Nanobody substitutions against a DUF3572 domain-containing protein

Target, a DUF3572 domain-containing protein from Hyphomicrobiales: MALLRGKSSLTKQEAEMIGVAGLSYLASDPERIGRFLAVTGLGPENVRAAARDPSFLPALLDHLLANEKELVAFAEEMNLDPARVRTARDVLSPPVVL

Starting nanobody, numbered sequentially along the chain: QVQLVETGGGLVQPGGSLRLSCAASGFTSSVLYNGWARQVPGKGLEWVSYISSSGTALYQDSVKGRFTISRDNAKSTVYLQMNSLKPEDTAVYYCATLHFYDDTSLFGNSWGQGTQVTVSS

All structures, and all gains, losses and neutral effects described here, were computed rather than measured.

The first mutant was S30D, in CDR1, where the serine only grazed target R48. The predicted consequence for complex formation was a gain. D30 lay near target R48 and R52, while binder V31 gained a backbone hydrogen bond to R52 and binder L32 packed against it. A negative charge probably suited this pair of arginines. The mutant became the template, the design on which further substitutions were made.

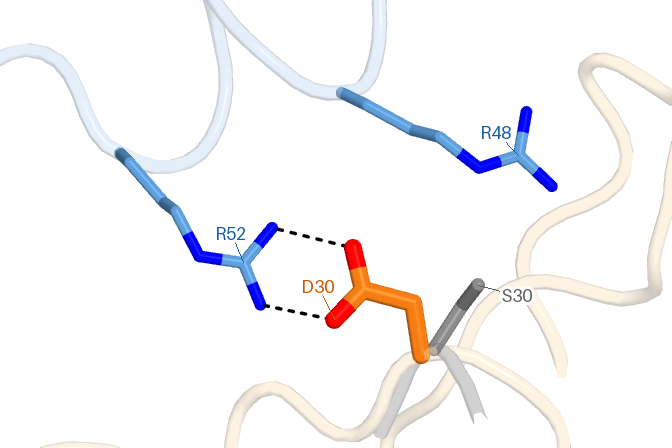
S30D beside target R48 and R52, with the old side chain in gray, the new one in orange and target residues in blue. Dashes in these pictures mark polar contacts in a single prediction; the discussion ignores those that don't recur across predictions.

F100Y changed a CDR3 ring that rested on target V47, R48 and A51. For this mutant, the predicted strength of binding shrank. The tyrosine reached target P44 but left A51, and both new CDR1 contacts with R52 disappeared. The added hydroxyl may have displaced the ring from its nonpolar seat.

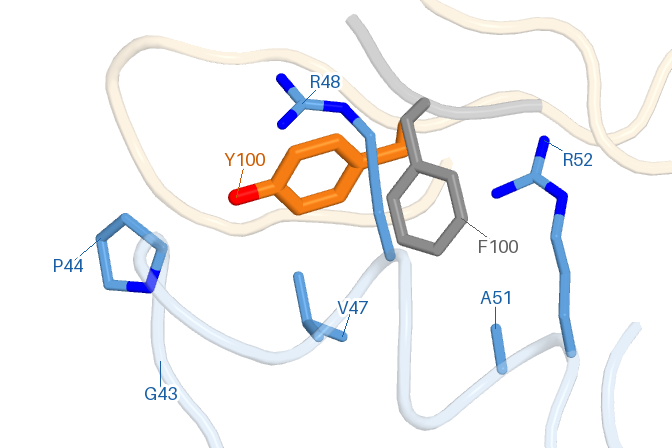
F100Y with target G43, P44, V47, R48, A51 and R52.

S105G removed a CDR3 side chain that lay against target G43 and P44. The computed effect on binding was neutral. Glycine merely brushed target V47 and R48, while hydrogen bonds from binder K64 to target Q13 and binder N109 to target S28 appeared, perhaps compensating. The template kept its serine.

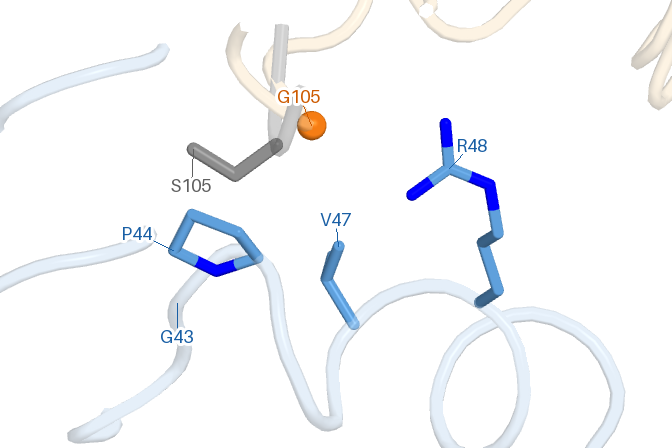
S105G with target G43, P44, V47 and R48.

Y33L replaced the CDR1 tyrosine that packed against target V20. Following this substitution, the nanobody was predicted to bind less tightly than the template. Leucine still reached V20, but binder V31 lost its bond to target R52 and binder L58 left target M17. The broad ring may have helped position the neighboring loops.

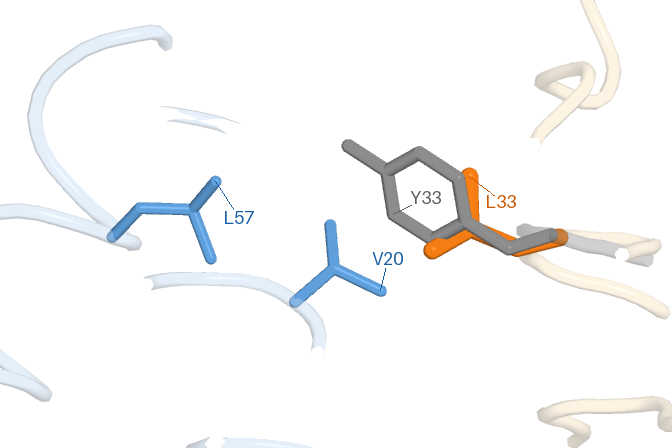
Y33L with target V20 and L57.

L58M/L98P altered two leucines, the CDR2 one touching target Q13, E16 and M17 and the CDR3 one touching target L23 and S24. Introduced together, they were a setback for predicted binding. M58 retained only M17 and P98 only L23, although binder Y33 gained a hydrogen bond to target E16. Reduced packing was a plausible cause, but the two effects could not be separated.

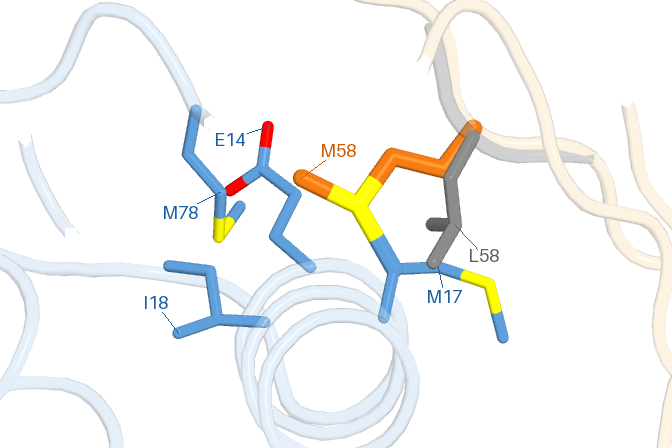
L58M with target E14, M17, I18 and M78, the old binder overlaid on the new pose.

In F107L/N109T, both in CDR3, the original phenylalanine contacted target L23 and I33, and the asparagine hydrogen-bonded to target S24 and lay against A27. The pair was expected to improve binding. L107 kept both hydrophobic partners, and T109 kept the bond to the S24 backbone while pairing its own backbone with that of A27. Framework L45 also formed a backbone bond with target E77, and binder Y33 and W47 reached target L23 and M78, respectively. Smaller side chains possibly let the surfaces settle closer, though neither could be credited alone. Both joined S30D in the template.

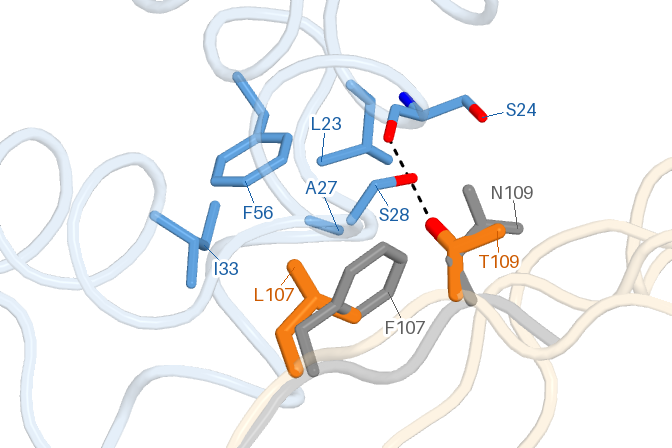
F107L/N109T with target L23, S24, A27, S28, I33 and F56.

F100W/G108K enlarged the ring on target V47, R48 and A51 and replaced a CDR3 glycine that skimmed target A27. In the model, the result for complex formation was a loss. Both new residues kept the same partners, but binder V31 and S105 lost hydrogen bonds to target R52 and R48, respectively. The bulky indole may have crowded its neighbors, although this mutant could not exclude a part for the lysine.

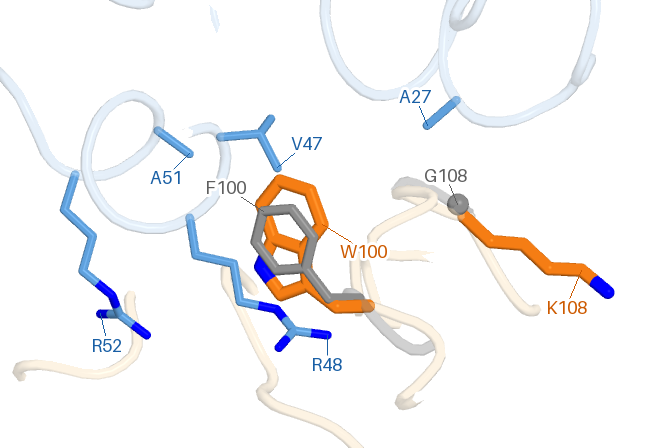
F100W/G108K with target A27, V47, R48, A51 and R52.

L32F/F100W combined that tryptophan with a change to the CDR1 leucine lying on target A51 and R52. The predicted strength of binding fell steeply. F32 traded R52 for target L23, and R52 also lost the V31 bond and a salt bridge that D30 made in the template. Two enlarged side chains around A51 were probably more than the site could hold.

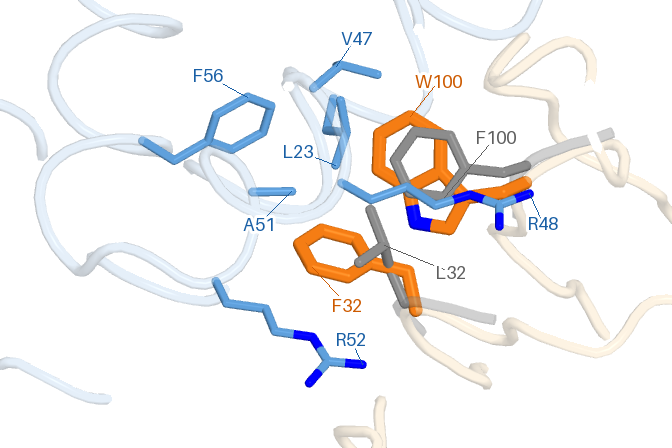
L32F/F100W with target L23, V47, R48, A51, R52 and F56.

F100Y was then made on the current template, where phenylalanine still covered target V47, R48 and A51. Its modelled effect on binding was strongly detrimental. Tyrosine again left A51, and binder D30, V31 and L32 all lost their hold on target R52. A new hydrogen bond from binder S53 to R52 apparently did not make up for this.

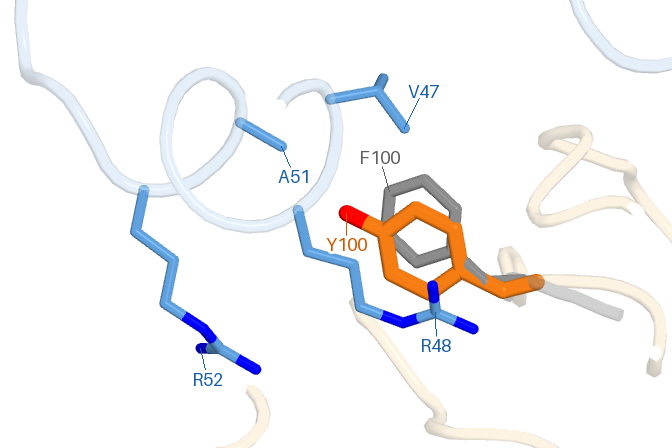
F100Y with target V47, R48, A51 and R52.

F100Y/D102Q added the replacement of a CDR3 aspartate at the fringe of target R48 to the same ring change. With these substitutions, the nanobody was predicted to bind far less tightly. The model could not place the binder reliably, so no contacts could be interpreted. As F100Y alone had fared similarly, the role of D102Q remained unknown.

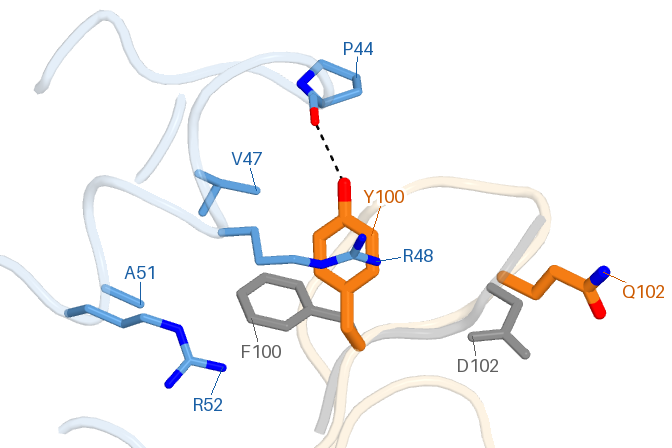
F100Y/D102Q with target P44, V47, R48, A51 and R52.

L98I swapped the leucine on target L23 and S24 for its isomer. Introduced into the template, it was an improvement for predicted binding. Isoleucine touched the same two residues, so the contacts did not explain the gain, though branching nearer the backbone may have fitted the helix surface better. L98I was carried forward.

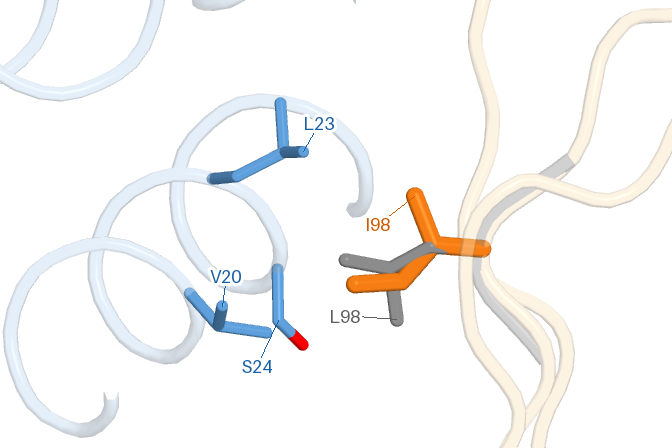
L98I with target V20, L23 and S24.

F100Y was tried in this I98 background, again replacing the ring on target V47, R48 and A51. It was expected to weaken binding. The A51 contact and the three CDR1 contacts with target R52 were lost as before, suggesting that the ring and CDR1 worked as a unit.

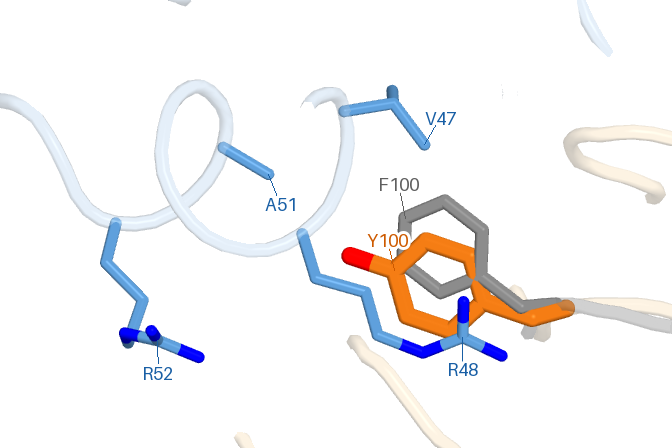
F100Y in the I98 background, with target V47, R48, A51 and R52.

G108K was made alone, at the glycine bordering target A27. It made no appreciable difference to predicted complex formation and was not kept. Lysine hardly engaged A27 either, which pointed to tryptophan as the likelier problem in F100W/G108K. The V31 bond to target R52 and the F100 contact with target A51 both vanished here, so their loss alone could not explain the earlier setbacks.

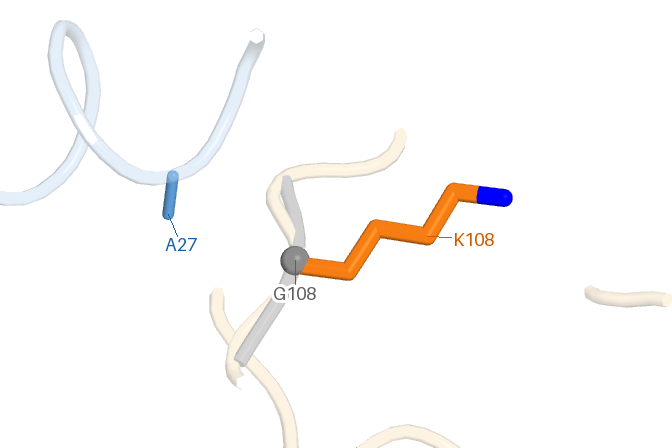
G108K with target A27.

I98F put an aromatic ring in place of the isoleucine on target L23 and S24. For this mutant, computed binding strength dropped sharply. The ring reached both residues, but hydrogen bonds from binder L45, K64 and T109 to target E77, Q13 and S24, respectively, were lost. Such scattered losses suggested that the extra bulk wedged the surfaces apart.

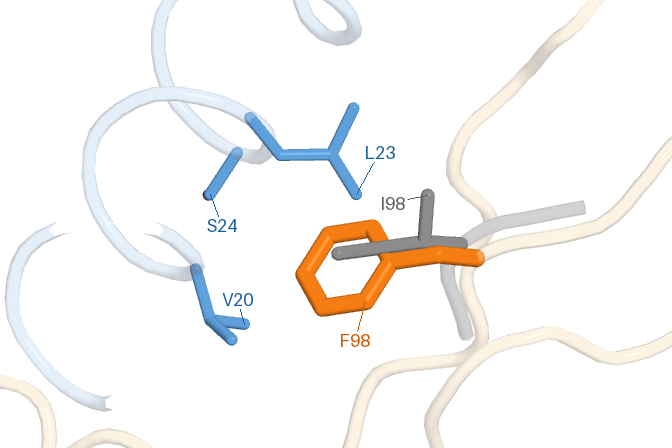
I98F with target V20, L23 and S24.

I98G removed that same side chain from target L23 and S24. The predicted effect on binding was severely detrimental. Glycine made no lasting contact, and binder T109 lay against S24 without bonding to its backbone. A gap in the packing, perhaps with a looser CDR3, was the likely reason.

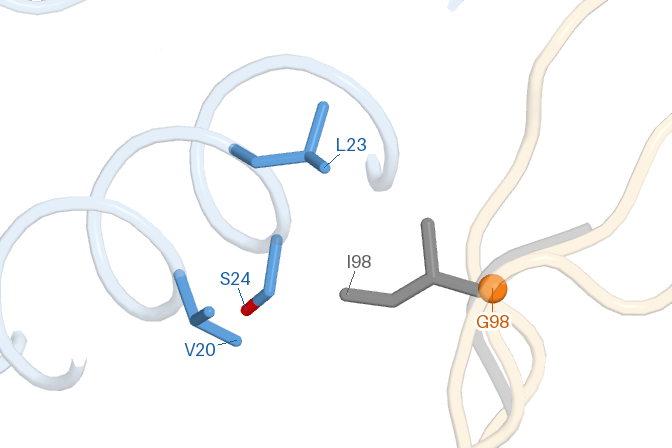
I98G with target V20, L23 and S24.

D102E lengthened the aspartate at the edge of target R48. Following this change, the nanobody was predicted to bind about as tightly as the template, which stayed unchanged. Glutamate kept the charge and the same marginal contact, so the extra reach seemed to offer nothing.

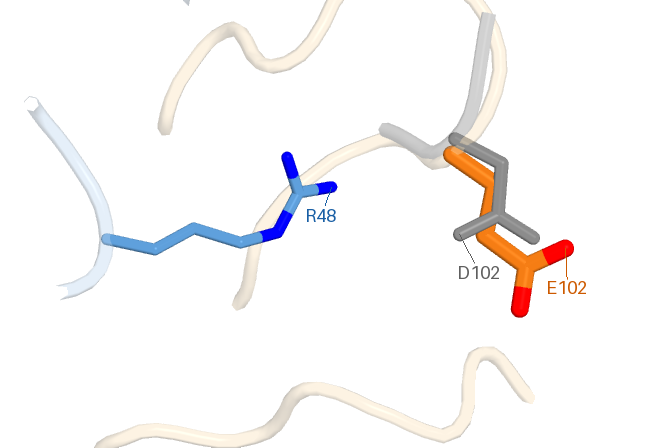
D102E with target R48.

Y59F removed the hydroxyl from a CDR2 tyrosine in faint contact with target Q13 and M17. It was a neutral change for modelled binding and was not adopted. Phenylalanine remained just as peripheral, suggesting that the hydroxyl contributed little.

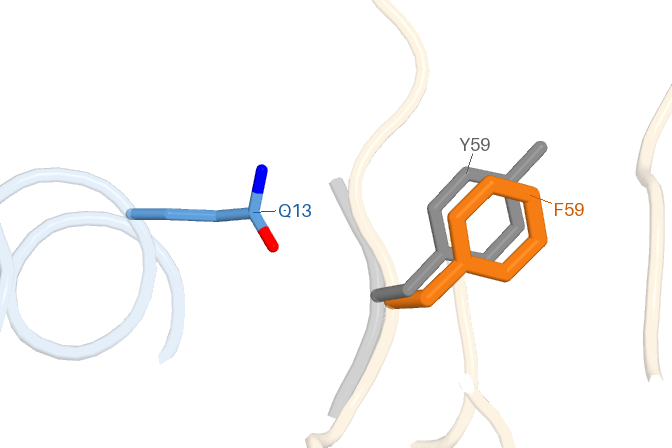
Y59F with target Q13.

Y50L replaced the CDR2 ring that packed against target M17 and V20. It was expected to leave binding about as it was. Leucine covered both residues, and binder Y33 gained a hydrogen bond to target E16. Nonpolar contact appeared to matter more here than aromaticity. The template retained Y50.

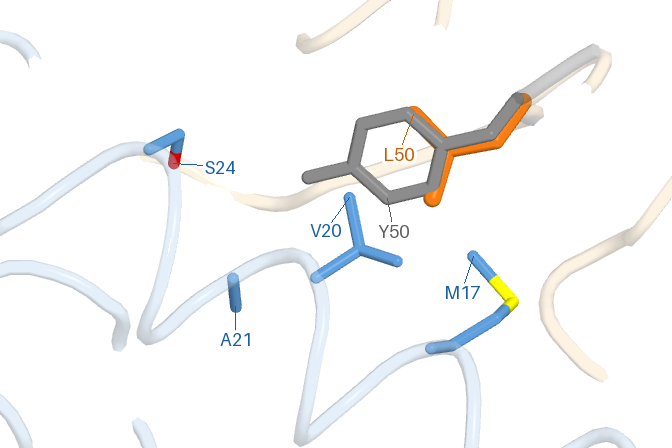
Y50L with target M17, V20, A21 and S24.

The best design overall was S30D/L98I/F107L/N109T, which had a confidently modelled interface and was predicted to bind far better than the starting nanobody.

Final sequence: QVQLVETGGGLVQPGGSLRLSCAASGFTSDVLYNGWARQVPGKGLEWVSYISSSGTALYQDSVKGRFTISRDNAKSTVYLQMNSLKPEDTAVYYCATIHFYDDTSLLGTSWGQGTQVTVSS

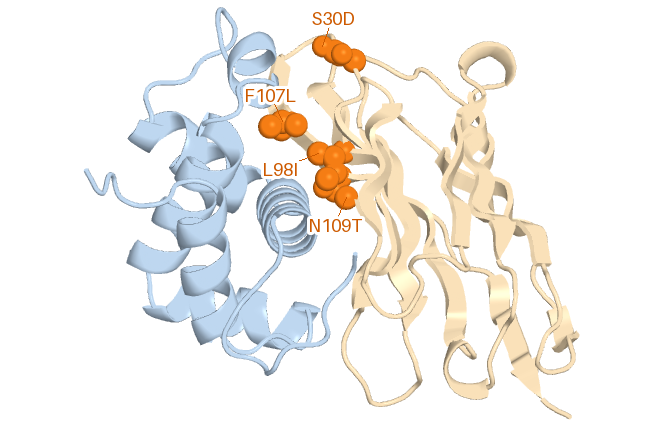
The final complex, with the target in pale blue, the binder in pale orange and side chains that differ from the start as orange spheres.

For this target, the predictions favored closely fitted hydrophobic side chains on two helical patches. On the patch from target M17 to A27, they favored isoleucine at binder position 98, tyrosine over leucine at 33, and either of those two at 50, with W47 and L58 adding packing. L107 against target I33 and T109 bonding to the backbone of target S24 and A27 were favored as a pair. On the patch from target V47 to R52, they favored phenylalanine at binder position 100, beside L32 and an aspartate at 30, which in the final model bridged both target arginines. Binder positions 59, 102, 105 and 108 tolerated the changes tried, without benefit. The predictions argued against tyrosine at 100, phenylalanine or glycine at 98 and, less certainly because they were tested only in combination, tryptophan at 100, L32F and L58M/L98P.